User: What is the target, and where does the binder sit on it?

Advisor: It is a STAS/SEC14 domain-containing protein from Marinicauda salina. The site is mainly helical, with adjoining loops and strands, and mixes nonpolar and charged side chains. All structures and binding effects here are computed predictions, not measurements.

User: The target sequence is: MVDEADDSLDSGIRLEFDREGGFVVARVTGRRTVERGHAARTETVAFLERFDTRRVLLDLRAGDYPPDLDDSAESIIRVFRPLKGLTIALLVRPEQRDLGVVAKVVTTGNWNEMRLFEDVDSARAWLTDAP

The starting minibinder, 85 residues long, is: MSEELKKELNKEVDEIIEYLEKKGDYDAAEFLKDPKHREAFLYIMAEFLDELSDKSKEERLRLYAVIIRVIEKYQGGDFLERFLQ

Here is the predicted structure of the unmutated complex.
């Protein structure tokens, strides 16, 4: 099996299943491009199917997005718009809040539910209470 | 949504449209002038009041302009109208 670090460098995502909460934890790292975003989305959807859950904690805090909001918003919408039927706790740094708002708006319209968090415990609590 | 809040948000939509026109984003401005798109965006704005409560008006206008530009370019009116359901 290839090292998780090598897989992270390809798409920059690390995936694990939280057995107590019953949700997937998806953490992005490094420079975020649309190409890496497509790969990360594909890997995440497959992982969600493998564990038979629609609930995901998506942690953006270690991701390096373009500093210009128009550029980062365009990147997010191209990656996120195919997502359907997911419950997503989006975990962001304070300086990523605007990008998080964009992500929530463009994602919620496809039978997804997304809520923004800056605190990991709040995000986890919300996911465990989500229907 | 209260009538007072709806009035405030409608004024802000007018400001977003002016902002987009000043930037030369005429396609996005015209997109938001559509009555159904305008009404749908009010619901989006109302949903995000808490997330944006600490921003100045100018900061909110810039963010909303970004949101409208990407929705117009990549998703279209059908997407936006779903918020009326």

Call the best design so far the template. Is Q75V likely to make the binder stickier?

Advisor: No, likely less sticky, so the template stays. Binder Gln75, in helix 4, rests against target Ile77 and hydrogen-bonds to the backbone of target Val106. Valine, shorter and without an amide, loses the bond and only grazes Val106.

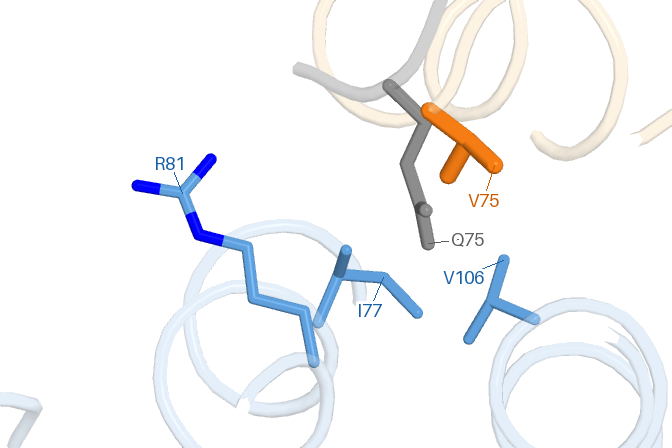
Q75V, with the old side chain gray, the new one orange, and target Ile77, Arg81 and Val106 blue. In every panel, a dashed line is a polar contact in that particular model; only those that persist from model to model count as bonds in the text.

User: How does a design with V66L, V70W and Y74E fare against the template?

Advisor: It is predicted to fare far worse and is dropped. In binder helix 4, Leu66 adds target Ala73 to its contacts, while Trp70 trades Ala73 for target Val106. Binder Tyr74 lies along target Glu74, Ile77, Arg78 and Arg81, whereas glutamate merely brushes Arg78. That loss may matter, but the mutations' effects cannot be separated.

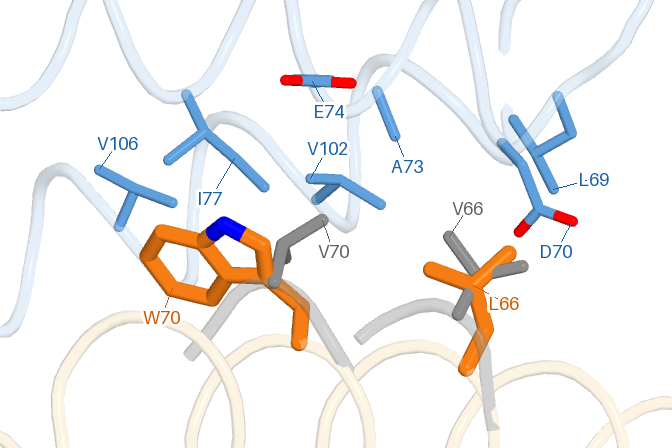
V66L and V70W with target Leu69, Asp70, Ala73, Glu74, Ile77, Val102 and Val106.

User: Predict the direction in which E51Y shifts affinity.

Advisor: Upward; affinity likely rises, and E51Y joins the template. Binder Glu51, in helix 3, forms a salt bridge with target Lys104. Tyrosine instead nestles against target Arg97, Val101 and Leu116, with a hydrogen bond to Glu118 and a backbone hydrogen bond to Arg97. A broad ring with a polar tip seems to suit this mixed patch.

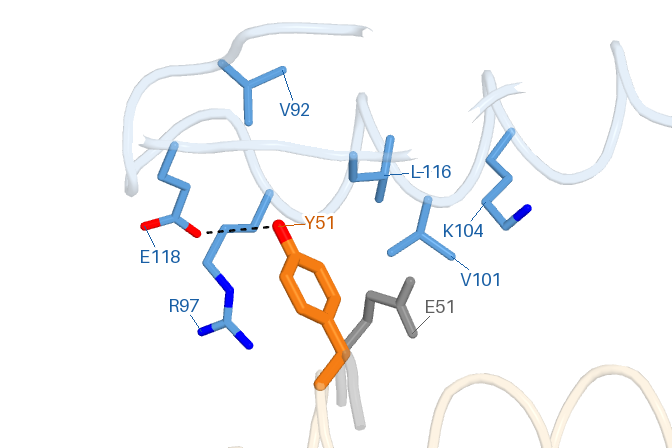
E51Y with target Val92, Arg97, Val101, Lys104, Leu116 and Glu118.

User: Is L63F likely to make the binder stickier?

Advisor: No, likely much less sticky, so leucine stays. Either side chain at this helix 4 position meets target Asp98 and Val101. With phenylalanine, however, binder Ile44 leaves target Val105, and binder Glu47 and Phe48 leave target Lys104. The bulkier ring may displace helix 3, even though binder Tyr51 gains contacts with target Asp98.

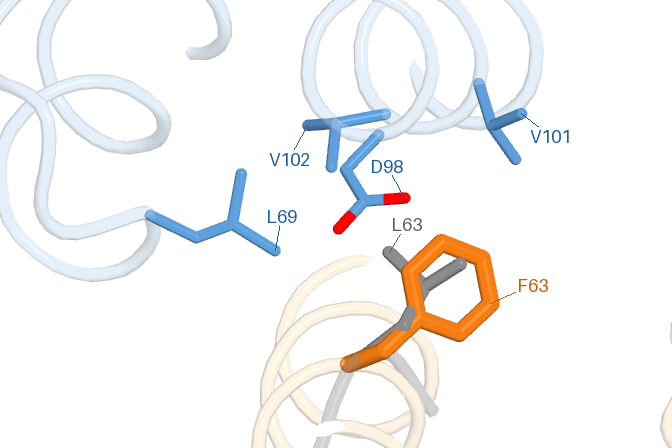
L63F with target Leu69, Asp98, Val101 and Val102.

User: How does E47I fare?

Advisor: It is expected to fare worse and is not kept. Binder Glu47, in helix 3, pairs with the positive charge of target Lys104. Isoleucine touches that lysine but cannot form a salt bridge. Binder Tyr51 also loses its hydrogen bonds to target Arg97 and Glu118.

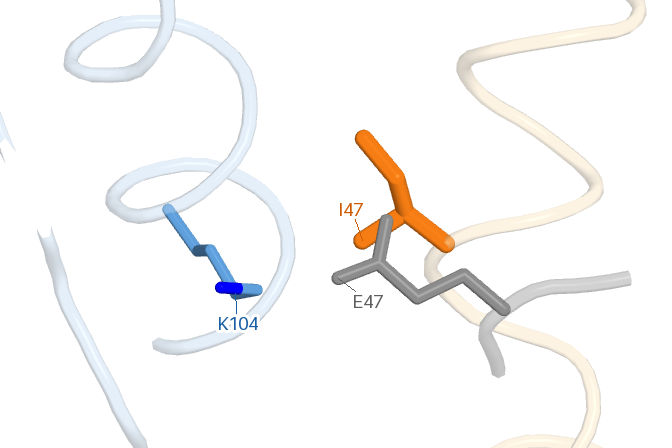
E47I with target Lys104.

User: Which way does Y74M shift affinity?

Advisor: Downward; predicted affinity drops sharply, so tyrosine stays. Methionine keeps the contacts with target Arg81, but gives up target Ile77 and Arg78 and the hydrogen bond to target Glu74. A thin, flexible chain apparently cannot cover this helix face as the ring does.

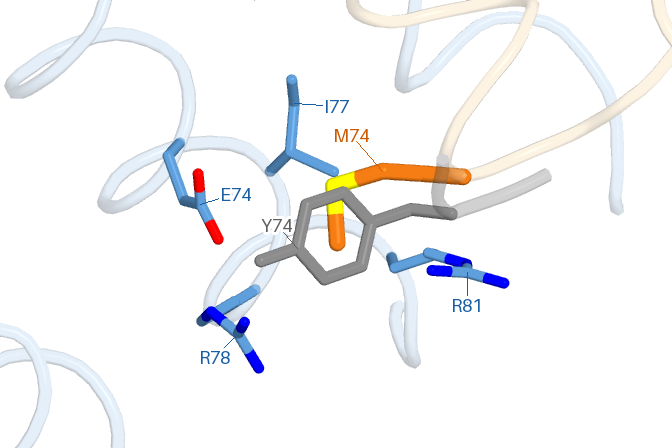
Y74M with target Glu74, Ile77, Arg78 and Arg81.

User: Are D54E, Q75R and F83Y together likely to make the binder stickier?

Advisor: No, likely less sticky, and none is kept. In a binder loop, Glu54 loses the salt bridge that aspartate makes with target Arg97. Binder Arg75 preserves glutamine's contacts and adds target Arg81, while binder Tyr83, in another loop, adds a hydrogen bond to the backbone of target Val105. Meanwhile, binder Tyr51 shifts from target Leu116 and Glu118 toward Asp98. No single mutation can be blamed.

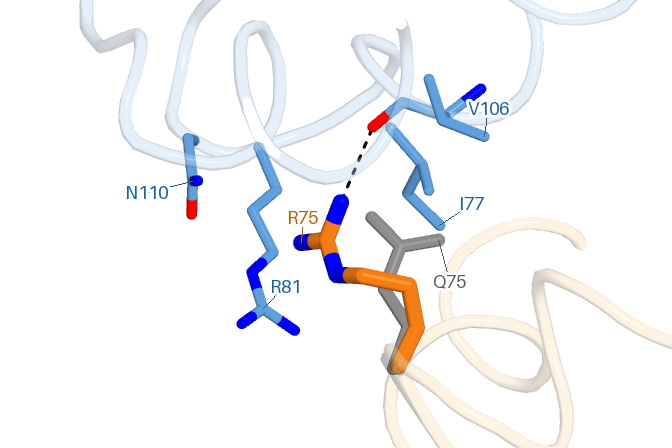
Q75R with target Ile77, Arg81, Val106 and Asn110.

User: How does R69K compare with the template?

Advisor: It is predicted to fare better, so R69K is carried forward. Arginine and lysine at this helix 4 position both form a salt bridge with target Asp70. The contacts do not explain the gain.

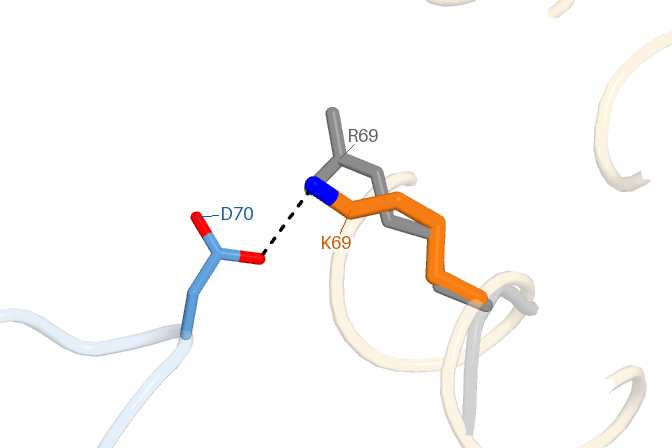
R69K with target Asp70.

User: In which direction does R62K move affinity?

Advisor: Neither; predicted affinity is about unchanged, and the template keeps arginine. Neither side chain at this helix 4 position holds a lasting contact with the target, and the charge is conserved.

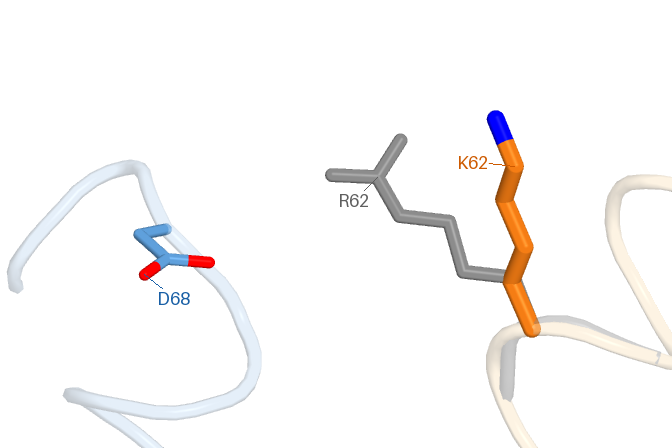
R62K with target Asp68.

User: Is L52K likely to make the binder stickier?

Advisor: No, likely less sticky, so leucine remains. Binder Leu52, in helix 3, only skims target Arg97 and Val101, and lysine finds no stable partner. The cost may be indirect: binder Glu47 loses target Lys104 and binder Tyr51 loses target Arg97, while helix 5 gains contacts with target Gly109 and Asn110, suggesting that the binder shifts.

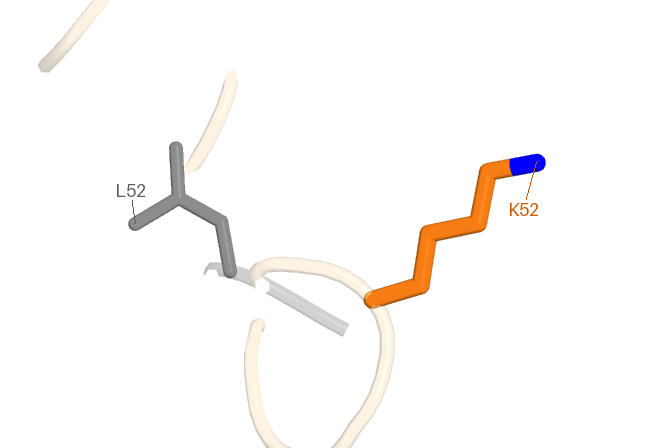
L52K, with the old binder laid onto the new pose and no target residue near enough to draw.

User: How does a design with D54Y, V66W and Q75M fare?

Advisor: It is predicted to fare far worse and is set aside. Binder Tyr54 touches target Arg97 without a salt bridge. Binder Trp66 leaves target Asp70 and reaches Ala73, Asp98 and Val102. Binder Met75 meets target Arg81 and Val106 but lacks the hydrogen bond to the latter's backbone. Crowding and lost polar pairing could both contribute.

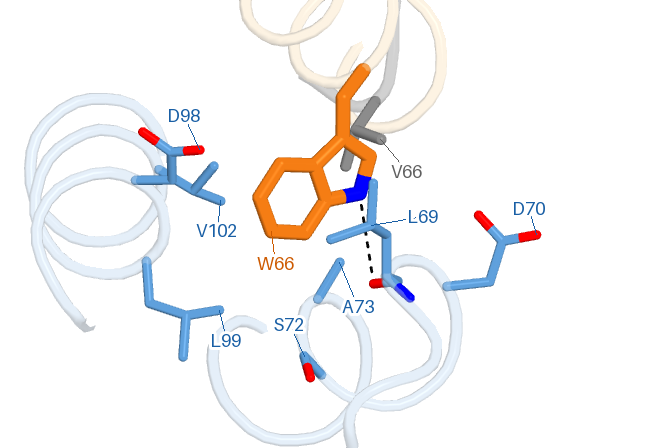
V66W with target Leu69, Asp70, Ser72, Ala73, Asp98, Leu99 and Val102.

User: Predict how K6R, K55F and Q75Y together shift affinity.

Advisor: Upward; affinity likely rises, and all three enter the template. Binder position 6, in helix 1, has no persistent target contact either way. Binder Phe55, in a loop, gives up lysine's salt bridge with target Asp98 to lean on target Arg97. Binder Tyr75 keeps glutamine's contacts, including the hydrogen bond, and also lies against target Arg81 and Val106. Binder Leu52 and Arg82 gain contacts too. The rings plausibly bury more surface, though no mutation is tested alone.

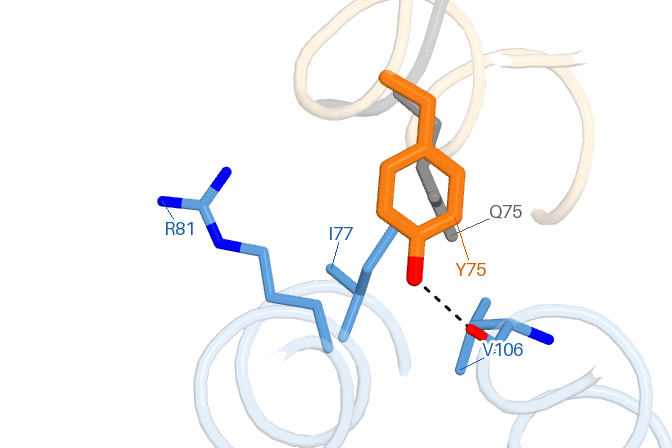
Q75Y with target Ile77, Arg81 and Val106.

User: Is D54A likely to make the binder stickier?

Advisor: No, likely unchanged, and the template keeps aspartate. Alanine loses the salt bridge with target Arg97, while binder Phe55 picks up target Asp98. Either that compensates, or the bridge contributes little here.

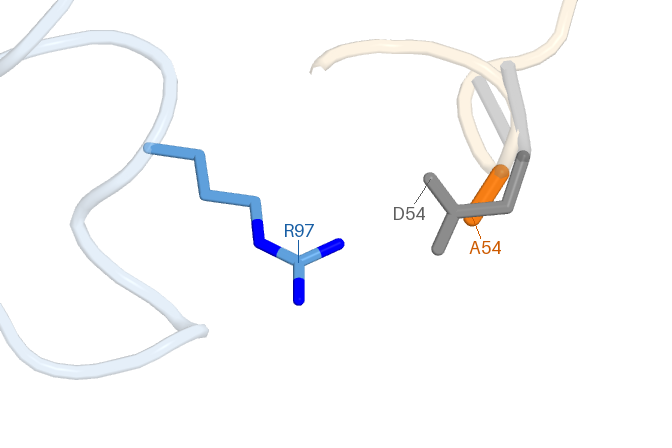
D54A with target Arg97.

User: How does Y74F fare?

Advisor: It is expected to fare worse, so tyrosine is retained. Phenylalanine covers the same target residues but has no hydroxyl to bond with target Glu74. Binder Lys73 also comes close to the like-charged target Arg78. The hydroxyl therefore seems to add something beyond the ring.

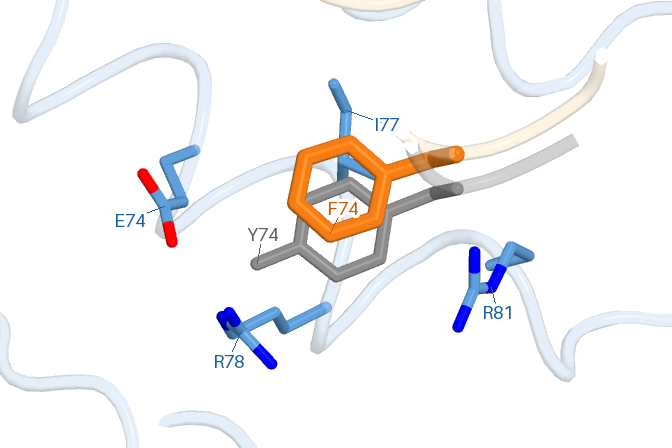
Y74F with target Glu74, Ile77, Arg78 and Arg81.

User: Which way do Y51R, I71S and R82V move affinity?

Advisor: Downward; predicted affinity falls steeply, and the template stands. Binder Arg51 forms a salt bridge with target Glu118 but loses the ring's packing against target Arg97 and Val101. Binder Ser71, in helix 4, loses isoleucine's light touch on target Ile77 and Val105. Binder Val82, in helix 5, meets target Thr108 but forfeits arginine's hydrogen bonds to the target backbone at Arg81, Val106 and Thr108. Any of these could contribute.

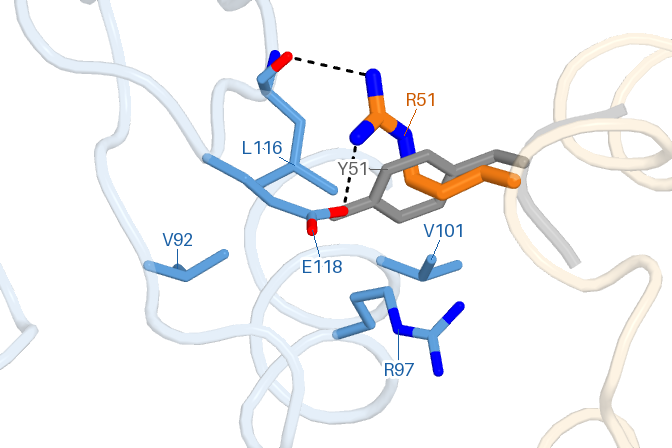
Y51R with target Val92, Arg97, Val101, Leu116 and Glu118.

User: Is Y74P likely to make the binder stickier?

Advisor: No, likely far less sticky, and it is discarded. Proline keeps none of tyrosine's contacts with target Glu74, Ile77, Arg78 and Arg81. Lacking a backbone amide hydrogen, it may also distort helix 4, which would fit binder Val66 losing target Asp70 and binder Val70 losing target Ala73.

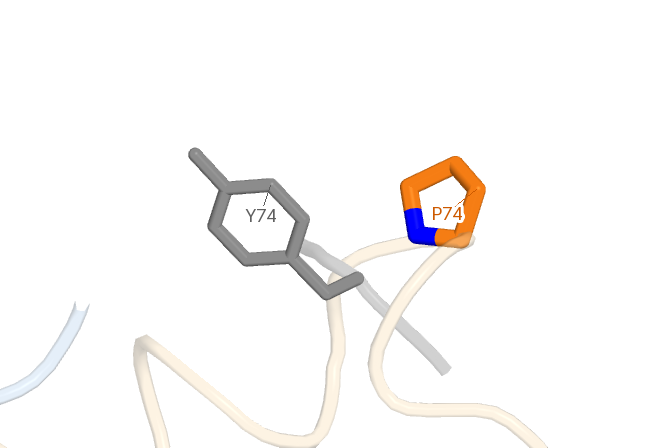
Y74P, with the old binder laid onto the new pose and no target residue near enough to draw.

User: Which design is best overall?

Advisor: The template carrying K6R, E51Y, K55F, R69K and Q75Y. It is predicted to bind far better than the start, with a confidently modelled interface.

Its sequence is: MSEELRKELNKEVDEIIEYLEKKGDYDAAEFLKDPKHREAFLYIMAEFLDYLSDFSKEERLRLYAVIIKVIEKYYGGDFLERFLQ

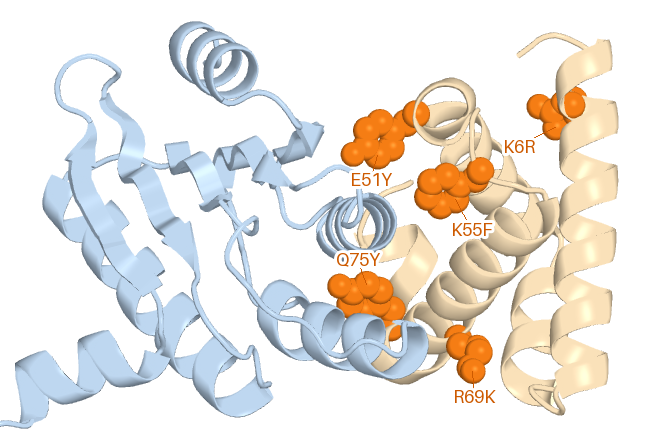
The final complex, with the target pale blue, the binder pale orange and the side chains that differ from the start as orange spheres.

User: What does this target want from a binder?

Advisor: The predictions favor a nonpolar core on binder helices 3 and 4, where Ile44, Phe48, Leu52, Leu63, Val66, Ile67 and Val70 cover the target's Leu69, Ala73, Ile77, Val101, Val102 and Val105.

Around that core, they favor tyrosines that both pack and hydrogen-bond at binder positions 51 and 74. Binder Tyr75 and Phe55 are supported only as part of a combination, and binder Arg82's bonds to the target backbone are not tested in isolation. Among charges, they favor binder Glu47 facing target Lys104 and binder Lys69 facing target Asp70, while the salt bridge from binder Asp54 appears dispensable.

On the binder, they disfavor phenylalanine at 63, lysine at 52, isoleucine at 47, valine at 75 and every replacement tried for Tyr74. Tryptophan at 66 or 70 also looks best avoided, though that evidence comes only from combined mutations.